# A nanobody against a Runella response regulator receiver

Target, a response regulator receiver from Runella: MTNELLLIDDDKFFIMMAKKMVAKCALHPSPLTFENGRLALDHLKEVYNTENVFILLLDINMPIMDGWGLLEGLKAFASPENTFVVMVTSSTDEADIKKAHQSPFVVDYLTKPLMSHTLNRLRDIPALHPFFLPKN

Starting binder, a nanobody (VHH): QVQLQESGGGLVQAGGSLRLSCAASGSISSIYYMGWYRQAPGKEREFVAGIFSGGLTYYADSVKGRFTISRDNDTVYLQMNSLKPEDTAVYYCAADLTGRGSLGTLTSYWGQGTQVTVSS

Predicted structure:
Amino acid sequence: MTNELLLIDDDKFFIMMAKKMVAKCALHPSPLTFENGRLALDHLKEVYNTENVFILLLDINMPIMDGWGLLEGLKAFASPENTFVVMVTSSTDEADIKKAHQSPFVVDYLTKPLMSHTLNRLRDIPALHPFFLPKN
Amino acid sequence: QVQLQESGGGLVQAGGSLRLSCAASGSISSIYYMGWYRQAPGKEREFVAGIFSGGLTYYADSVKGRFTISRDNDTVYLQMNSLKPEDTAVYYCAADLTGRGSLGTLTSYWGQGTQVTVSS
């Protein structure tokens, strides 16, 4: 079983910082990055299978296809038992939080800026714990 | 508010078997995932086995073929066969629950642990 960590955000500065935080937390050796939902969804359609695990750090506001469009597109082929979405976004709007929690794929909602202690809390989610690298 | 209670731990000779149980009680919403973790003295807590609401199971490589996870409603079981001294640890149950009847933001709960000791 292999796993993929996908960083999906159109903000290049955020992506640079998120890669540094992923490395600092030793969460994954080589995260993939996508600047919009369309590119991420096309990648997932190409490589999806039930023997791998996919963890997405997903922003809401992006050009071409936003985070909501990606969540909808996942319904066509993905299972919430091997595809896990963590929203990572600037939005603190209660309506956005509620909407995210209605998705079967969404396991957490984190607000930017992404801090190492916040990212490390993902290890404390029992369902996700086996799919991250051990601390080191 | 949810509580997880482990039971079935104890002392067993190498090659023996134990069956752990973990019952969830309280304000139980939809259970997305239940799993077993263990921590040996001086080591970090590690994953043992997990089961999702749809029946998909995962096992750590060190226990694959020897341990079997199963679930009946709000109770998860771990059948541990061919036990080795290296399996000695405190075993913890954990659960991720969703909001009222749907998958969404998970609330995670951990049990207090049950000791398993495998003598050589």

Both chains are numbered sequentially, with no antibody numbering scheme. The structures and binding effects described here are all computed, not measured.

The site centers on target P126 and A127, which meet binder Y33, the base of CDR3 and the framework residues Y37 and W110. On one side, CDR1 and CDR2 face target P80, E81 and F84, with binder F47 and Y58 reaching target P130 and F131. On the other, CDR3 approaches target H101 and V107. Every swap is made in the binder.

## The rim around target E81

The first design combines Y32N, S53N and A95H. Predicted binding is sharply reduced. Binder Y32 starts out hydrogen-bonded to the backbone of target P80 and resting against F84 and A127, while binder S53 and A95 only graze target E81 and P126. The variant has no reliable placement on the target. Asparagine may be too short to replace the tyrosine, or histidine too bulky beside the proline, but the effects cannot be separated.

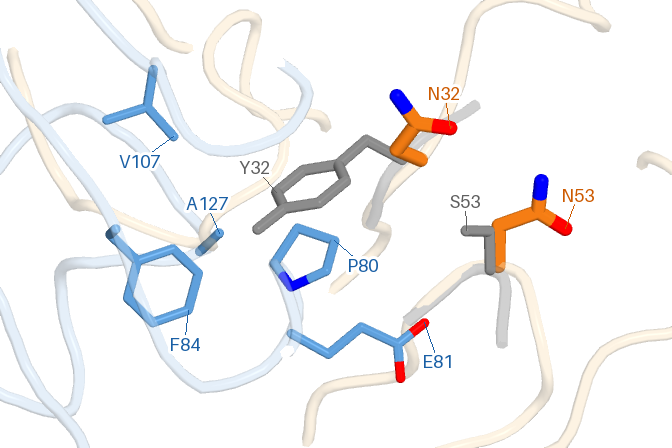
Y32N and S53N on the earlier pose near target P80, E81 and F84, with old side chains gray, new ones orange and target residues blue. Each close-up shows one of several predicted models, with close polar atoms joined by dashes; a bond that most other predictions lack is treated as absent in the text.

Next come S53D, G54P and L106I, which also reduce predicted binding by a wide margin and leave the pose uncertain. In the starting design, binder G54 makes a backbone hydrogen bond to target E81, and binder L106 touches target V107. Proline has no backbone NH to donate, and aspartate at 53 would put a negative charge near the glutamate. Either could matter, as could the altered branching at 106.

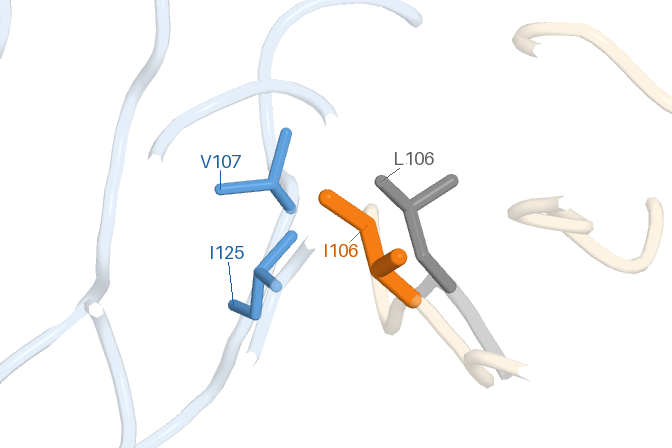
L106I on the earlier pose, beside target V107 and I125.

## CDR3 and the aromatics near target A127

With L103P, G104A and S108N, predicted binding falls steeply. Binder L103 and G104 originally just brush target H101. In the variant, P103 lies against it, A104 forms a backbone hydrogen bond with target V107 and touches I125, and N108 keeps the serine's contact with target P126. However, the pose moves, and binder Y32, T105 and L106 lose their packing against target F84, H101 and V107, respectively. Stiffening the loop may buy new contacts at the cost of the overall fit.

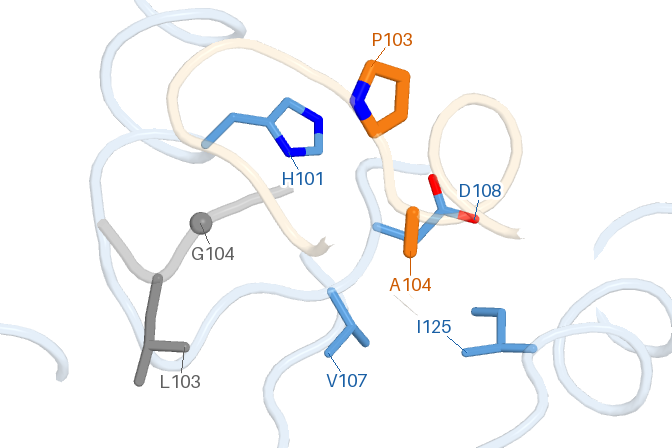
L103P and G104A near target H101, V107 and I125, with the old binder laid onto the new pose.

A design pairing Y33N with L103W has greatly reduced predicted binding. The ring of binder Y33 covers target P126 and A127, whereas binder L103 hardly reaches target H101. No dependable complex emerges after the swaps. Aromatic rings sit well against proline, so losing the tyrosine is a plausible cause, though the large tryptophan may contribute.

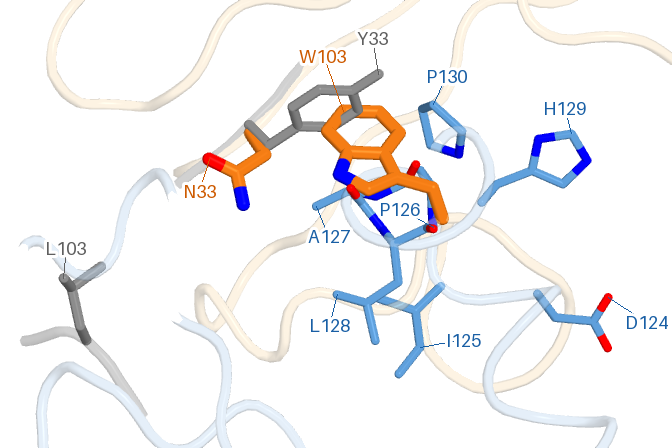
Y33N and L103W on the earlier pose, near target I125, P126 and A127.

F52L, made alone, brings a large reduction in predicted binding. Binder F52 spans target E81, F84 and A127, and with leucine there the binder finds no clear pose. Since both residues are hydrophobic, this patch seems to need the breadth and flat shape of the ring as well.

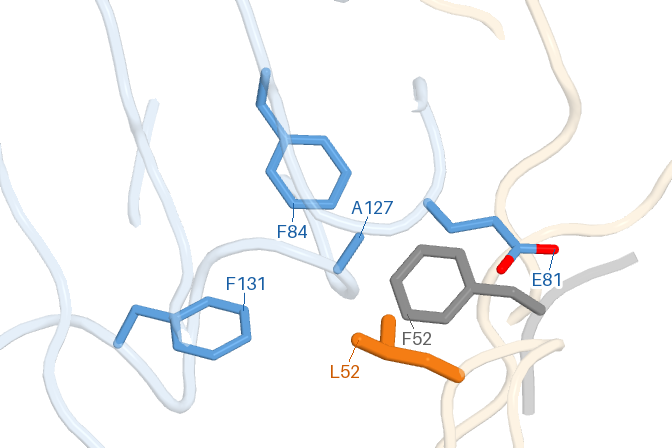
F52L beside target E81, F84, A127 and F131.

## CDR3 from target H101 to P126

The single swap L106Y reduces predicted binding. The tyrosine keeps the leucine's contact with target V107 and adds I125, but binder Y32 no longer lies against target F84, nor binder T105 against target H101. The larger ring may be an awkward fit that disturbs other parts of the interface.

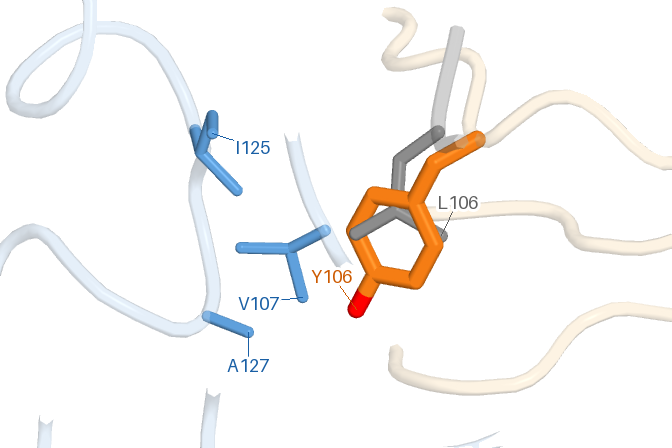
L106Y beside target V107, I125 and A127.

When L103I accompanies L106Y, predicted binding is again reduced relative to the starting design. Binder position 103 trades a faint touch on target H101 for contact with target K98, and Y106 again reaches target V107 and I125. These contacts do not explain the decline, but both designs point to leucine suiting position 106 better than tyrosine.

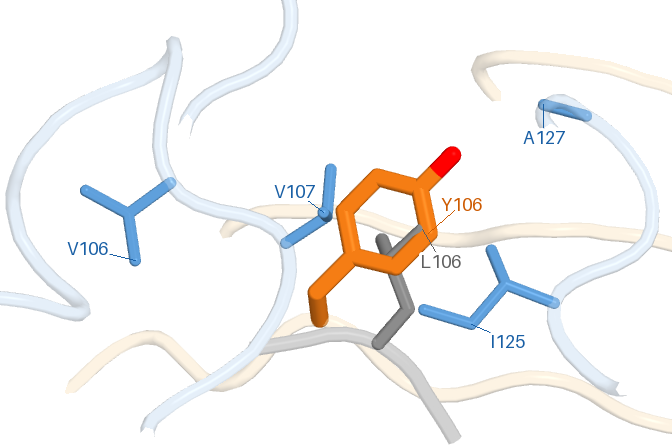
L106Y near target V106, V107, I125 and A127.

Swapping in Y33R and T105W leaves predicted binding much reduced, with the binder's position unresolved. Beforehand, binder Y33 covers target P126 and A127, and binder T105 both touches and hydrogen-bonds to target H101. A flexible, charged arginine may be a poor cover for that nonpolar patch, and tryptophan may crowd the histidine. Neither swap is tested alone.

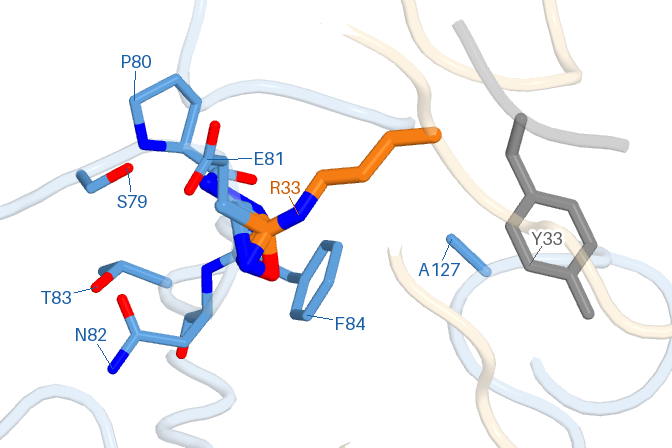
Y33R near target P80, E81, F84 and A127.

The next design carries D96V, S102G and T105V, and predicted binding improves. Binder V96 stays against target P126 but gives up the aspartate's hydrogen bond to the A127 backbone. Binder V105 likewise stays against target H101 without the threonine's hydrogen bond. Binder G102 grazes target P104, where the serine had no lasting contact. Elsewhere, binder S53 gains a hydrogen bond to target E81 and binder G104 a backbone one with target H101, while binder Y32 loses contact with target F84.

Valine may be easier to bury than the polar groups it replaces, and glycine may let the loop settle, but the credit belongs to the set. All three swaps are carried forward in what is now the best design so far.

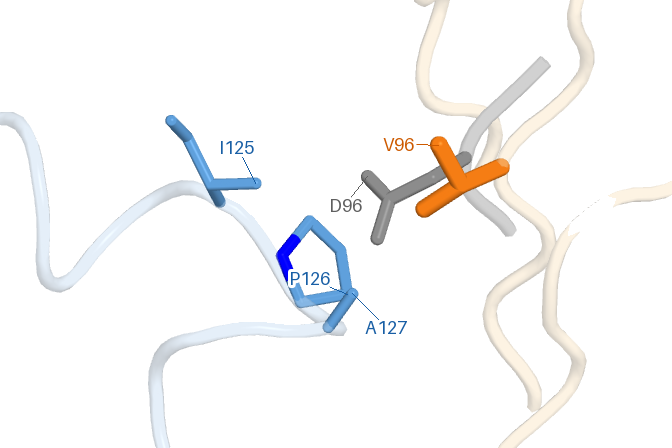
D96V beside target I125, P126 and A127.

## CDR1, CDR2 and the tip of CDR3

Adding Y32F and G104P to that design sharply reduces predicted binding. Binder Y32 and G104 had been hydrogen-bonded to the backbones of target P80 and H101, and the variant has no trustworthy pose. Phenylalanine lacks the tyrosine's hydroxyl, and proline removes a backbone NH while restricting the loop, so each swap could break one of those links.

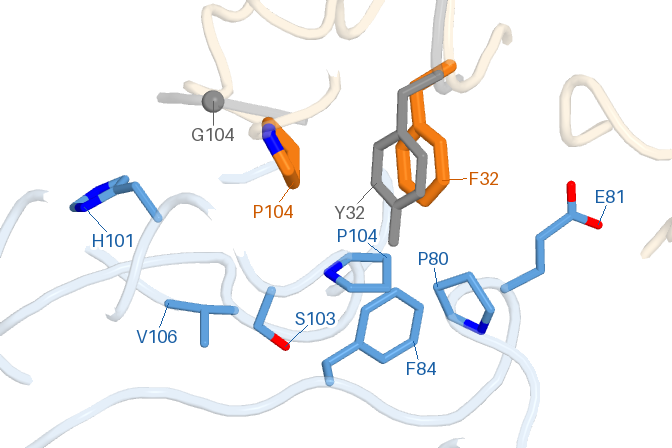
Y32F and G104P with target P80, E81, F84, H101 and P104.

Y58F with L103A also cuts predicted binding heavily. In the best design so far, binder Y58 touches target M1, V53 and F131 and hydrogen-bonds to the E81 backbone, while binder L103 rests against target P104. Losing the hydroxyl, shortening the leucine, or both may explain why the variant cannot be placed with confidence.

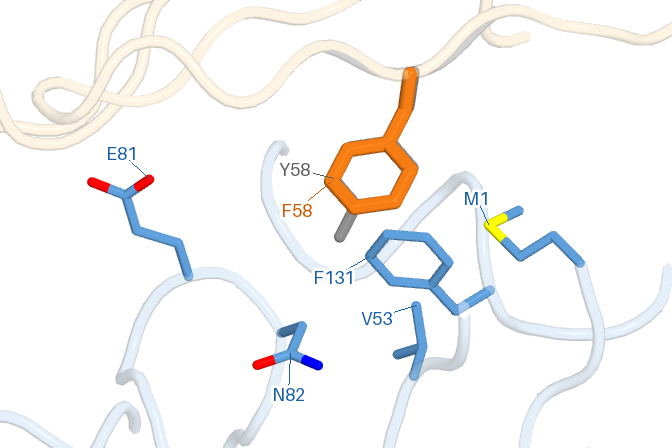
Y58F among target M1, V53, E81, N82 and F131.

For S53N and Y58L together, predicted binding is far below the best design so far, and no firm pose is found. Binder S53 and Y58 both hydrogen-bond to target E81 before the swaps. Asparagine can still form such bonds, though with a different reach, while leucine offers neither a hydroxyl nor a ring for the surface around target F131.

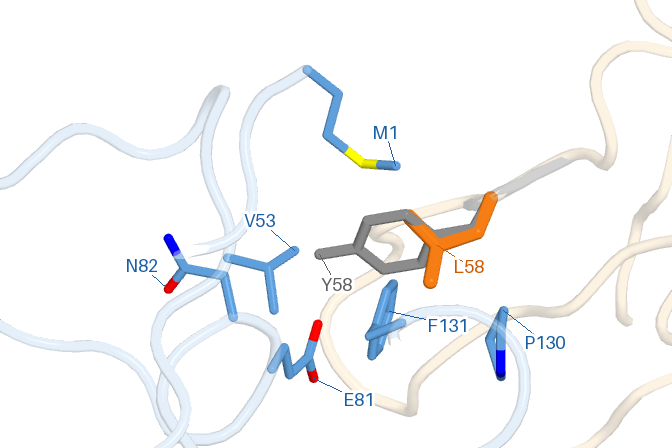
S53N's companion swap, Y58L, on the earlier pose near target M1, V53, E81 and F131.

The combination of G54S, L56Y and G104D greatly reduces predicted binding and leaves the arrangement of the complex in doubt. Binder G54 and G104 had made backbone hydrogen bonds to target E81 and H101, with binder L56 lying alongside E81. Glycine allows turns that other residues find costly, so either replacement could distort its loop. The added bulk at 56 is another possible cause.

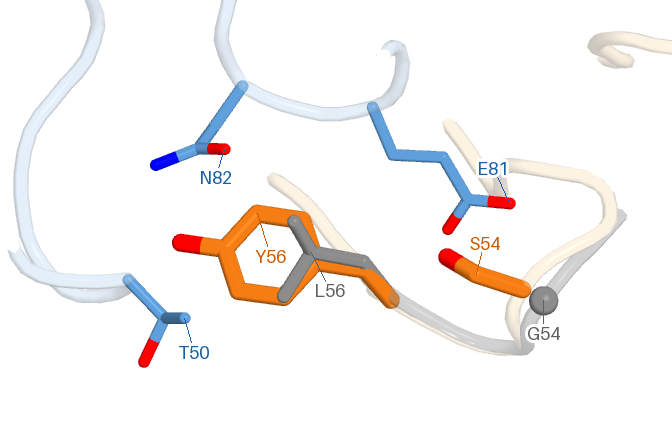
G54S and L56Y on the earlier pose, near target T50, E81 and N82.

## The target loops at P104 and E81

T98R on its own improves predicted binding. The binder's threonine has no persistent contact with the target, but arginine lies against target P104 and hydrogen-bonds to the backbones of P104 and V106. Its long side chain probably bridges a gap that threonine cannot, bringing hydrogen-bond donors to exposed carbonyls. R98 is kept, and this becomes the best design so far.

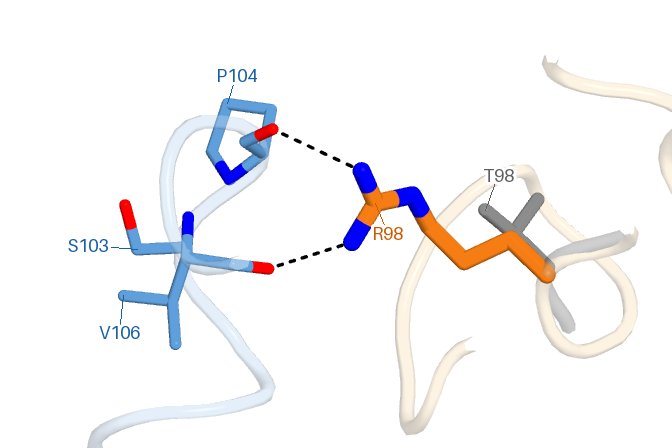
T98R beside target S103, P104 and V106.

A design with F52S, Y58H and S108T shows a steep reduction in predicted binding and no convincing pose. It removes the binder ring that spans target E81, F84 and A127, shrinks the one beside target M1, V53 and F131, and adds a methyl group next to target P126. The result fits the earlier sensitivity of F52, although the other swaps may share the blame.

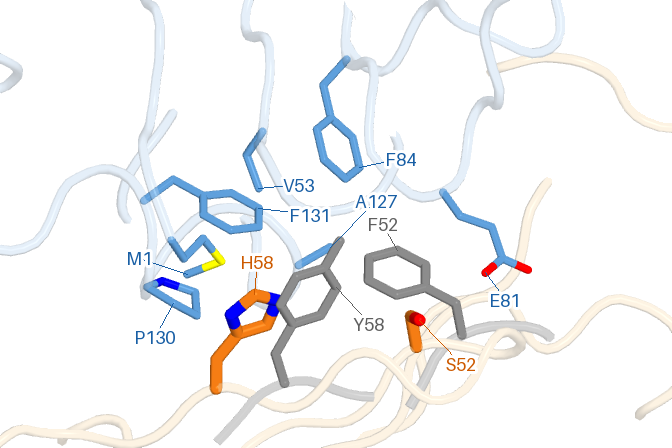
F52S and Y58H with target M1, V53, E81, F84, A127 and F131.

Y32P and G55L together reduce predicted binding substantially. Binder P32 touches target E81 and F84 but lacks the tyrosine's hydrogen bond to P80, and binder L55 loses even the glycine's slight contact with E81. The pose shifts, separating binder L103 from target P104 and breaking the backbone bond between binder G104 and target H101. Changes in CDR1 and CDR2 thus appear able to unsettle CDR3 across the site.

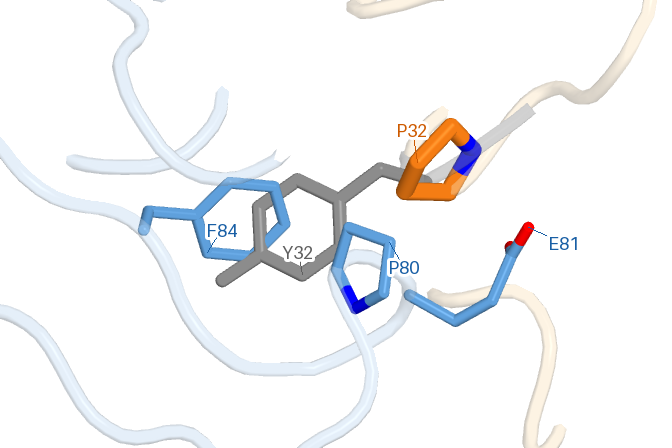
Y32P near target P80, E81 and F84, with the old binder laid onto the new pose.

With G99L and V105I, predicted binding is improved. Binder V105 touched only target H101, whereas isoleucine nestles among target A100, H101, V106, V107, D108 and Y109. Binder L99 makes a backbone hydrogen bond to target H101, where the glycine had no stable contact. The backbones of binder G102 and G104 also bond to H101, the latter replacing its earlier link to that residue's backbone. Binder S53 loses its hydrogen bond to target E81, and binder L103 leaves target P104.

Isoleucine is only one carbon larger than valine, so so broad a change suggests that the loop has reseated, possibly helped by L99. Both swaps are kept.

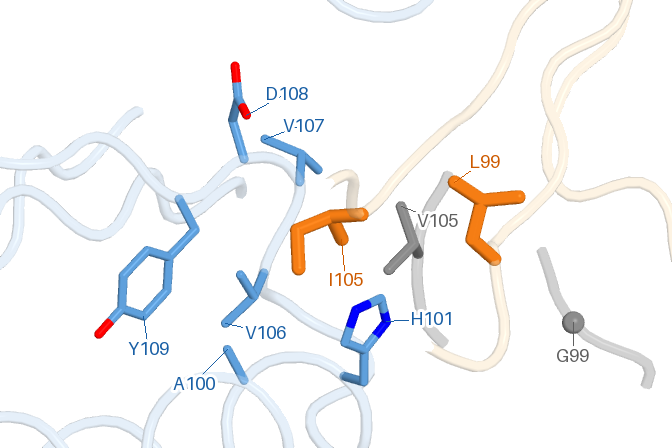
G99L and V105I with target A100, H101, V106, V107, D108 and Y109.

## The whole interface

That design is the best overall, with a confidently modelled interface and predicted binding greatly improved over the start. It carries D96V, T98R, G99L, S102G and T105I, all in CDR3.

Final binder: QVQLQESGGGLVQAGGSLRLSCAASGSISSIYYMGWYRQAPGKEREFVAGIFSGGLTYYADSVKGRFTISRDNDTVYLQMNSLKPEDTAVYYCAAVLRLRGGLGILTSYWGQGTQVTVSS

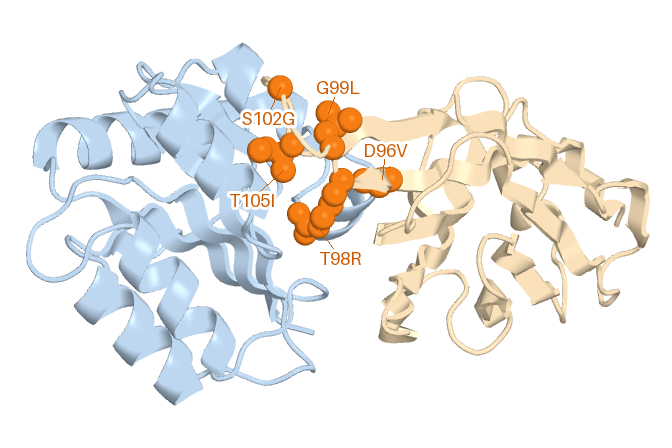
The final complex, with the target pale blue, the binder pale orange and side chains that differ from the start as orange spheres.

## What this target wants

The predictions favor nonpolar cover over target P126 and A127, supplied by binder Y33, Y37, A94, V96 and W110. Around target E81 and F84, they favor the ring of binder F52, where even leucine falls short. Binder Y32 and Y58 offer hydroxyls to the target backbone, and G54 bonds to E81 through its own. These three and Y33 look worth keeping, though they are only ever swapped in combination.

Along target A100 to Y109, the predictions favor a long hydrogen-bond donor such as arginine at binder 98, a branched aliphatic side chain at 105 and leucine over tyrosine at 106. The backbone of binder L99, G102 and G104 holds target H101. Of these gains, only R98 is shown in isolation.

The changes to avoid are stripping aromatic rings from CDR1 and CDR2, enlarging L106 to tyrosine and, less certainly, introducing prolines or replacing G54 and G104. Extra contacts alone are a poor guide, since several designs gain them while predicted binding falls.